The target was [ribosomal protein bS18]-alanine N-acetyltransferase, from bacteria.

Target sequence: MAIEDLDEVMEIERLSFVSPWTGRLFEETLGSSVSTSVVMEKGGSVVGYVILYAVKPEAHILNIAVHPKHRGKGYGAGLINYVLNHFKLQKVTEFFLEVREGNIGAIRLYRRYGFEKIGKRKKYYTETNEDAVVMRLSLPG

Starting minibinder sequence: VHIRMSSGVSLEVMKAALRIALERFAAFMPLEEAFQRALRFLENAIEQHPEFAPFRDELVEVIREEKRRLQ

Modelled complex:
Amino acid sequence: MAIEDLDEVMEIERLSFVSPWTGRLFEETLGSSVSTSVVMEKGGSVVGYVILYAVKPEAHILNIAVHPKHRGKGYGAGLINYVLNHFKLQKVTEFFLEVREGNIGAIRLYRRYGFEKIGKRKKYYTETNEDAVVMRLSLPG
Amino acid sequence: VHIRMSSGVSLEVMKAALRIALERFAAFMPLEEAFQRALRFLENAIEQHPEFAPFRDELVEVIREEKRRLQ
Repeated sequence: MAIEDLDEVMEIERLSFVSPWTGRLFEETLGSSVSTSVVMEKGGSVVGYVILYAVKPEAHILNIAVHPKHRGKGYGAGLINYVLNHFKLQKVTEFFLEVREGNIGAIRLYRRYGFEKIGKRKKYYTETNEDAVVMRLSLPG
Repeated sequence: VHIRMSSGVSLEVMKAALRIALERFAAFMPLEEAFQRALRFLENAIEQHPEFAPFRDELVEVIREEKRRLQ
């Protein structure tokens, strides 16, 4: 992910989340050695992205989204698969994420990759007041 | 389909990472245990990213502030 991608990434963010990240937070994420920002492109356009913090032996997925026009085509699975494979080689053995409890499709996807629900936290959203499901993937090794 | 990846350095992102880590740990363990776990996360971060070492006390205080917010 580069500064040139931010307009497209922020459009996806706005379309995907009730309380989207600010452009400033995205810009600061690009400036951090702890963060990793991945974009997926098709035909020169950003179709999805993932942002995570990796501090071995763990990684915390912060944002993952696919543009609504590109959903149902396996791009979300492709992003998760890429991140898991890349960071497994980096001695990451635990992955954490949060997902809105009503996002059944995303929860199902994460379970296919071996993520398990381990807890919930009260997540304040101005409009929804919906809890976040905390999920963890533990890898052998 | 092409995948591109990047990374960089920011103290503010490290602070955000610590808050998120503590919040997630507290979702499945007692808050005091989650606090100790977040301190270990910070020590690992400094070991792997020594540029954060001068900010250790400030970063520990971020975790303490977030712990107070969750109480």

All structures and outcomes described here are computed predictions, untested by experiment.

## Candidate 1: p.Val13Met

Binder Val13, in the first helix, lay against target Glu28, Ser32 and Tyr53. With p.Val13Met, the predicted result was essentially unchanged binding, and the starting design remained the current lead. Methionine reached target Leu25 and Thr29 instead, apparently an even trade.

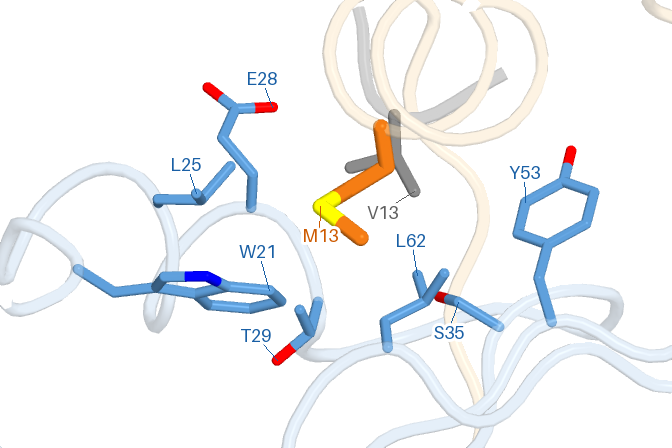
Binder change p.Val13Met, with the old side chain gray, the new one orange, and target residues including Leu25, Thr29 and Tyr53 blue. Dashes in these pictures mark polar contacts in a single prediction; the discussion ignores those that don't recur across predictions.

## Candidate 2: p.Val9Gly and p.His49Phe

In the binder's loops, Val9 touched target Ser33 and bonded to Gly31 through the backbone, while His49 hydrogen-bonded to target Ser33 and touched Val34. This form was predicted to outperform the current lead, and both changes were kept. Gly9 retained the backbone bond, and Phe49 kept the packing without the hydrogen bond. A nonpolar ring may suit target Val34, but neither change was tested alone.

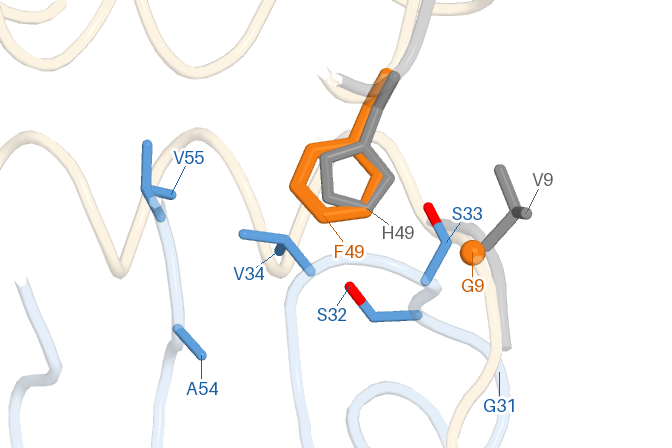
Changes p.His49Phe and p.Val9Gly, with target Gly31, Ser33 and Val34.

## Candidate 3: p.His2Lys and p.Gln48Met

His2, in the binder's strand, paired backbones with target Glu41. Gln48, in its second helix, touched target Val55 and Lys56 and hydrogen-bonded to the latter's backbone. Modelling suggested that this variant might well bind less tightly than the current lead. Lys2 preserved the pairing, whereas Met48 kept only the packing, making the lost hydrogen bond the likelier cause.

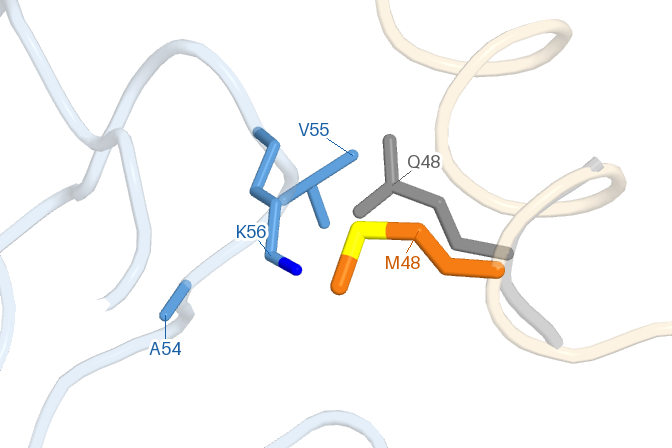
Change p.Gln48Met, with target Val55 and Lys56.

## Candidate 4: p.Ile3Gln and p.Ala27Lys

The binder's strand residue Ile3 rested on target Met40 and Tyr82, and its first-helix Ala27 on target Val134. The computed verdict was worse binding than the current lead. Gln3 found no stable partner, and the two preceding residues lost their contacts. Lys27 formed a salt bridge with target Glu98 but approached the positive Arg121. Either a loosened strand or repulsion could have been responsible.

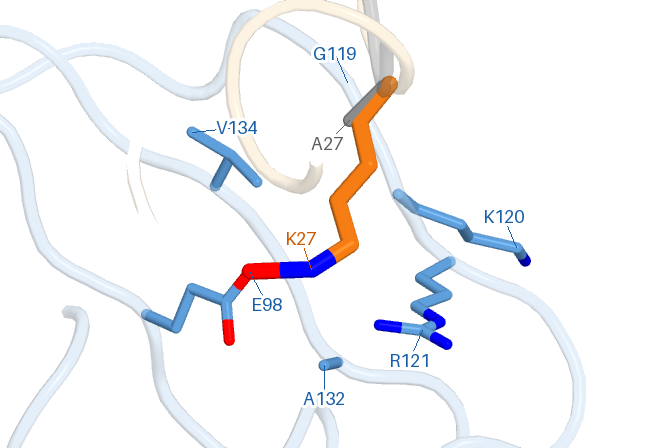
Change p.Ala27Lys, with target Glu98, Arg121 and Val134.

## Candidate 5: p.Phe25Tyr

Binder Phe25, in the first helix, leaned on target His60 and Phe96. Upon p.Phe25Tyr, the complex was predicted to form more readily, and this became the current lead. Tyrosine instead met target Glu58, its hydroxyl donating a hydrogen bond that probably explained the gain.

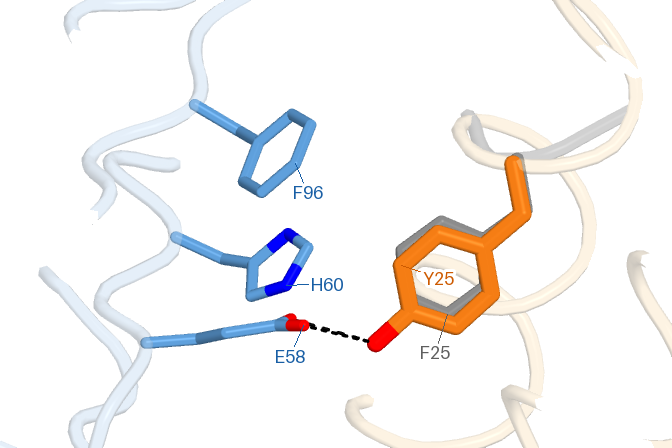
Change p.Phe25Tyr, with target Glu58, His60 and Phe96.

## Candidate 6: p.Ala17Leu and p.Phe28Gln

Along the binder's first helix, Ala17 touched target Tyr53, and Phe28 covered target Phe96 and Ile118. These changes yielded a binder expected to grip less firmly than the current lead. Leu17 added target His60, while Gln28 left target Phe96 and hydrogen-bonded to Arg136. Crowding by leucine, or an amide beside a hydrophobic patch, may have outweighed the additions.

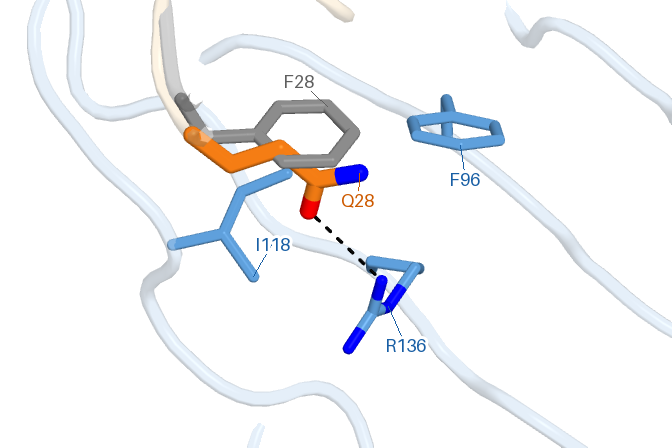
Change p.Phe28Gln, with target Phe96, Ile118 and Arg136.

## Candidate 7: p.Met5Gln and p.Phe28Val

Binder Phe28 was changed again, together with strand residue Met5, which nestled among target Thr36, Val38, Tyr82 and His86. The predicted result was weaker binding than the current lead. Val28 kept only target Ile118, and Gln5 made no lasting contact, suggesting that this largely nonpolar site suited an amide poorly.

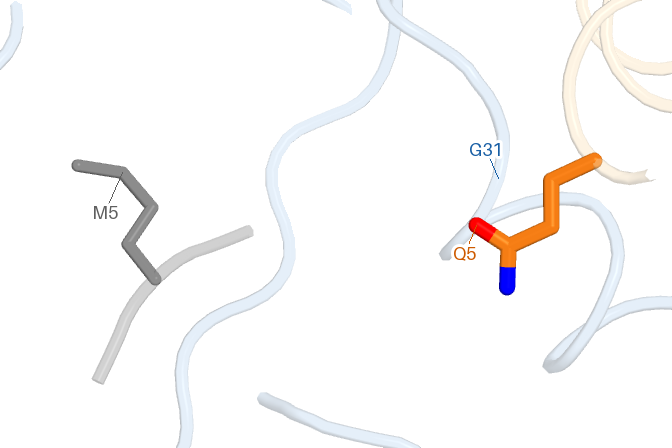
Change p.Met5Gln, with target Gly31 and the old binder overlaid on the new pose.

## Candidate 8: p.Phe28Ala

This change removed the binder's ring from target Phe96 and Ile118. In the model, the alanine form performed on a par with the current lead, which was retained. Ala28 still touched Ile118, and binder Arg24 gained contact with Phe96. The ring thus seemed dispensable, and its removal alone was unlikely to explain the previous two results.

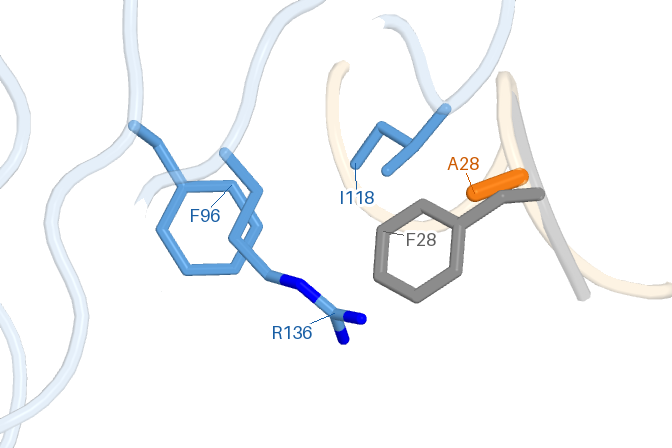
Change p.Phe28Ala, with target Phe96 and Ile118.

## Candidate 9: p.Gln48Tyr

Binder Gln48 lay against target Val55 and Lys56, bonding to the Lys56 backbone. Taken alone, p.Gln48Tyr was predicted to bind far less tightly than the current lead. Tyrosine kept only the packing against Lys56. Like methionine, it lost the hydrogen bond, and losing Val55 as well may have deepened the penalty.

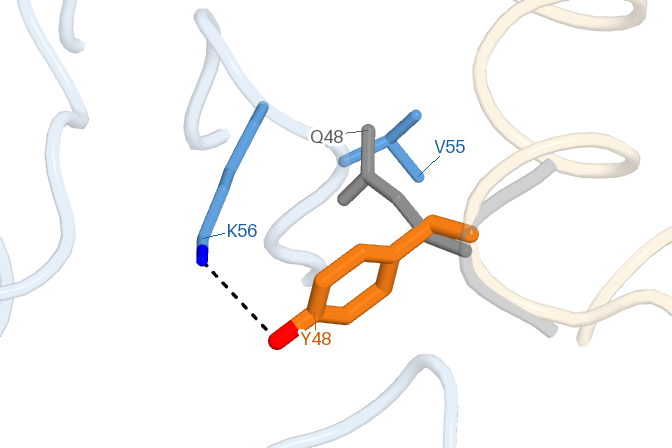
Change p.Gln48Tyr, with target Val55 and Lys56.

## Candidate 10: p.Arg4Val and p.Ile20Thr

The binder's strand residue Arg4 formed salt bridges with target Asp5 and Glu41, and its first-helix Ile20 touched target Leu62. Computed binding held steady, and the current lead stayed. Val4 lost both bridges but kept a backbone bond to target Val39 and added one to Met1, perhaps compensating. Thr20 still reached Leu62.

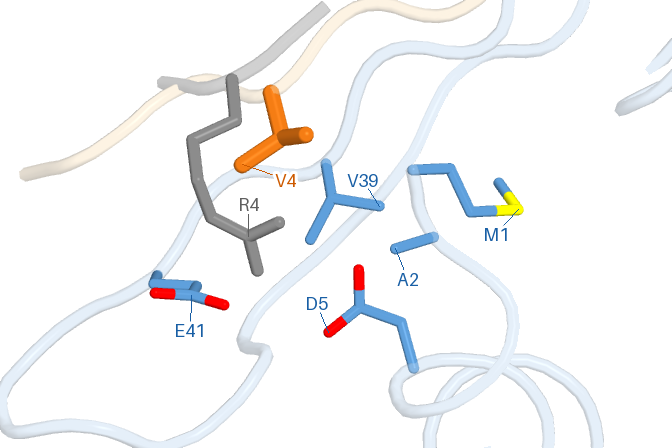
Change p.Arg4Val, with target Met1, Asp5, Val39 and Glu41.

## Candidate 11: p.Ser7Gly and p.Gly9Phe

Binder Ser7, in the strand, only grazed the target around Ser33, while binder Gly9 made backbone bonds to target Gly31 and Ser32. After both changes, the modelled complex formed about as readily, leaving the current lead in place. Gly7 remained peripheral, and Phe9 lost both bonds. The contacts did not explain why this was tolerated.

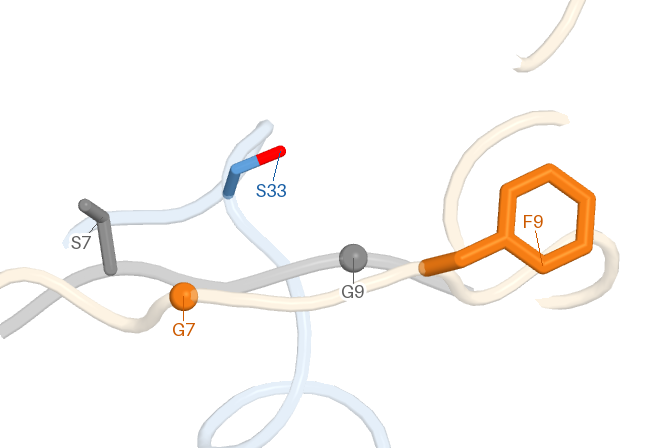
Changes p.Ser7Gly and p.Gly9Phe, with target Ser33 and the old binder overlaid on the new pose.

## Candidate 12: p.Val1Ser and p.Ile20Val

The binder's terminal Val1 touched target Met40 and Lys42, and its Ile20 met target Leu62. The pair yielded a binder predicted to grip more firmly, which became the current lead. Ser1 kept Met40 and Val20 kept Leu62, while binder Arg24 and Phe52 gained contact with target Phe96 and Val34, respectively. Smaller side chains may have improved the seating, though neither change could be credited separately.

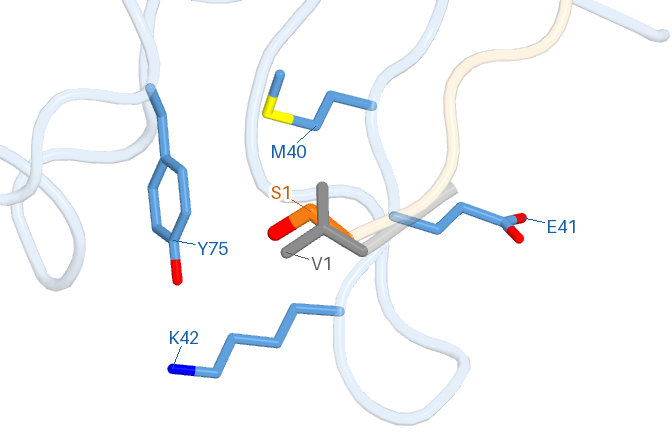
Change p.Val1Ser, with target Met40 and Lys42.

## Candidate 13: p.Glu23Asp and p.Phe49Asn

Binder Glu23, in the first helix, formed a salt bridge with target Arg121, and binder Phe49 rested on target Ser33 and Val34. The predicted result was no appreciable change from the current lead, which stood. Asp23 preserved the bridge, and Asn49 hydrogen-bonded to Ser33, possibly offsetting the lost packing.

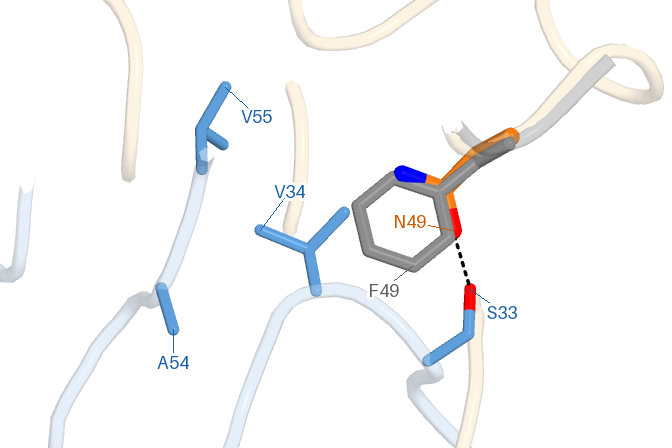
Change p.Phe49Asn, with target Ser33 and Val34.

## Candidate 14: p.Tyr25Arg

Binder Tyr25 hydrogen-bonded to target Glu58. The arginine form was computed to perform about as well as the current lead and was not adopted. The binder shifted, losing contacts at its first three residues, while Arg25 formed salt bridges with target Glu58 and Glu94. Both side chains apparently supplied a useful polar partner for Glu58.

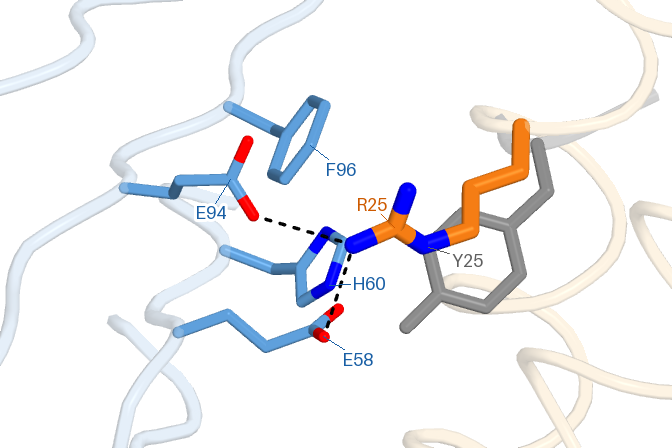
Change p.Tyr25Arg, with target Glu58 and Glu94.

## Candidate 15: p.Glu23Ser

Binder Glu23 paired its charge with target Arg121. By prediction, the serine variant might well bind as tightly as the current lead, which was kept. Ser23 touched Arg121 without a salt bridge, suggesting that the charge pair contributed little.

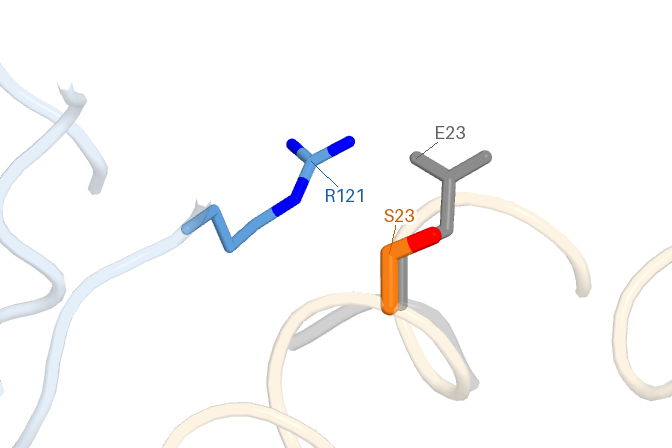
Change p.Glu23Ser, with target Arg121.

## Candidate 16: p.Ala45Phe

Binder Ala45, in the second helix, sat against target Val55. Predicted binding worsened relative to the current lead. Phe45 also reached target Val34, but the binder moved and its first three residues lost contacts with target Met40 and Glu41. The ring was probably too bulky for this spot.

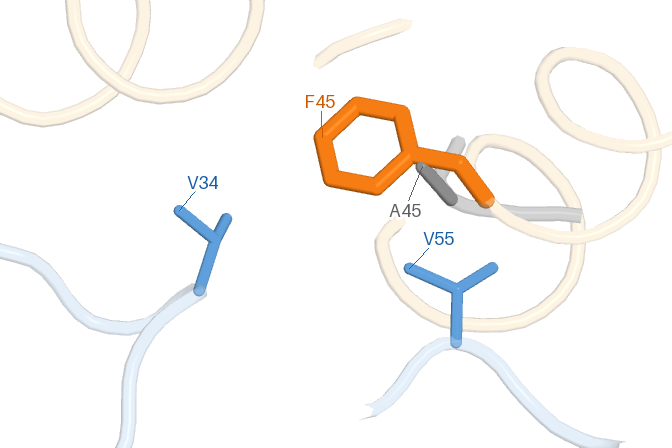
Change p.Ala45Phe, with target Val34 and Val55.

## Candidate 17: p.Ala16Asp

Binder Ala16, in the first helix, touched target Tyr53. Upon p.Ala16Asp, the complex was expected to form more readily, and this became the current lead. Aspartate kept the packing and added a hydrogen bond to Tyr53, whose hydroxyl suits a carboxylate, a plausible source of the gain.

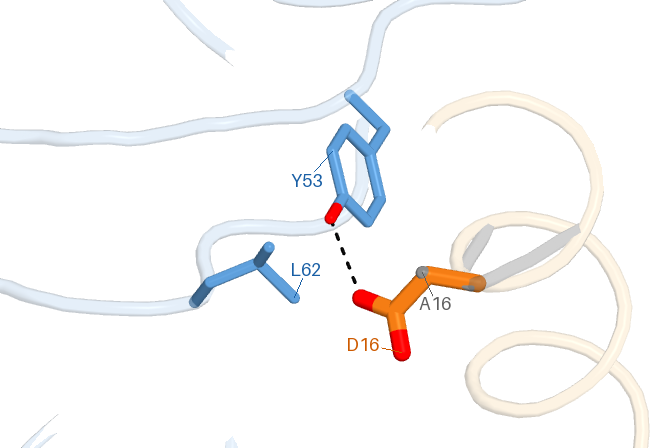
Change p.Ala16Asp, with target Tyr53 and Leu62.

## The design and its interface

Candidate 17 ranked best overall, with predicted binding far better than that of the start. It carried p.Val1Ser, p.Val9Gly, p.Ala16Asp, p.Ile20Val, p.Phe25Tyr and p.His49Phe.

Final sequence: SHIRMSSGGSLEVMKDALRVALERYAAFMPLEEAFQRALRFLENAIEQFPEFAPFRDELVEVIREEKRRLQ

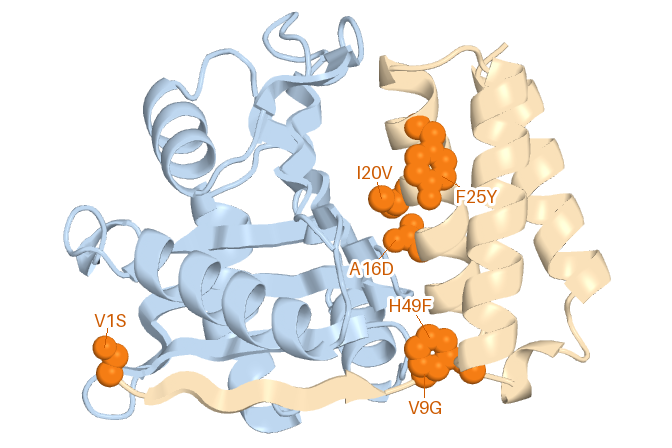
The final complex, with the target pale blue, the binder pale orange, and side chains differing from the start as orange spheres.

The predictions favored a binder strand paired with the target's backbone, with nonpolar Ile3 and Met5 against target Val38, Met40 and Tyr82. On the helices they favored well-placed polar groups: Asp16 for target Tyr53, tyrosine or arginine at position 25 for target Glu58, and Gln48 for the backbone of target Lys56. Binder Arg24, Arg37 and Phe41 also lined the interface, meeting target Glu98, Glu94 and His60, respectively, but were never varied.

Binder positions 13, 23 and 28 each tolerated a single change, and positions 4, 7, 9, 20 and 49 tolerated paired ones. The predictions argued against bulk at position 45 and against giving up the hydrogen bond at 48. Less certainly, because the changes came in pairs, they disfavored glutamine at 3 or 5, leucine at 17 and lysine at 27.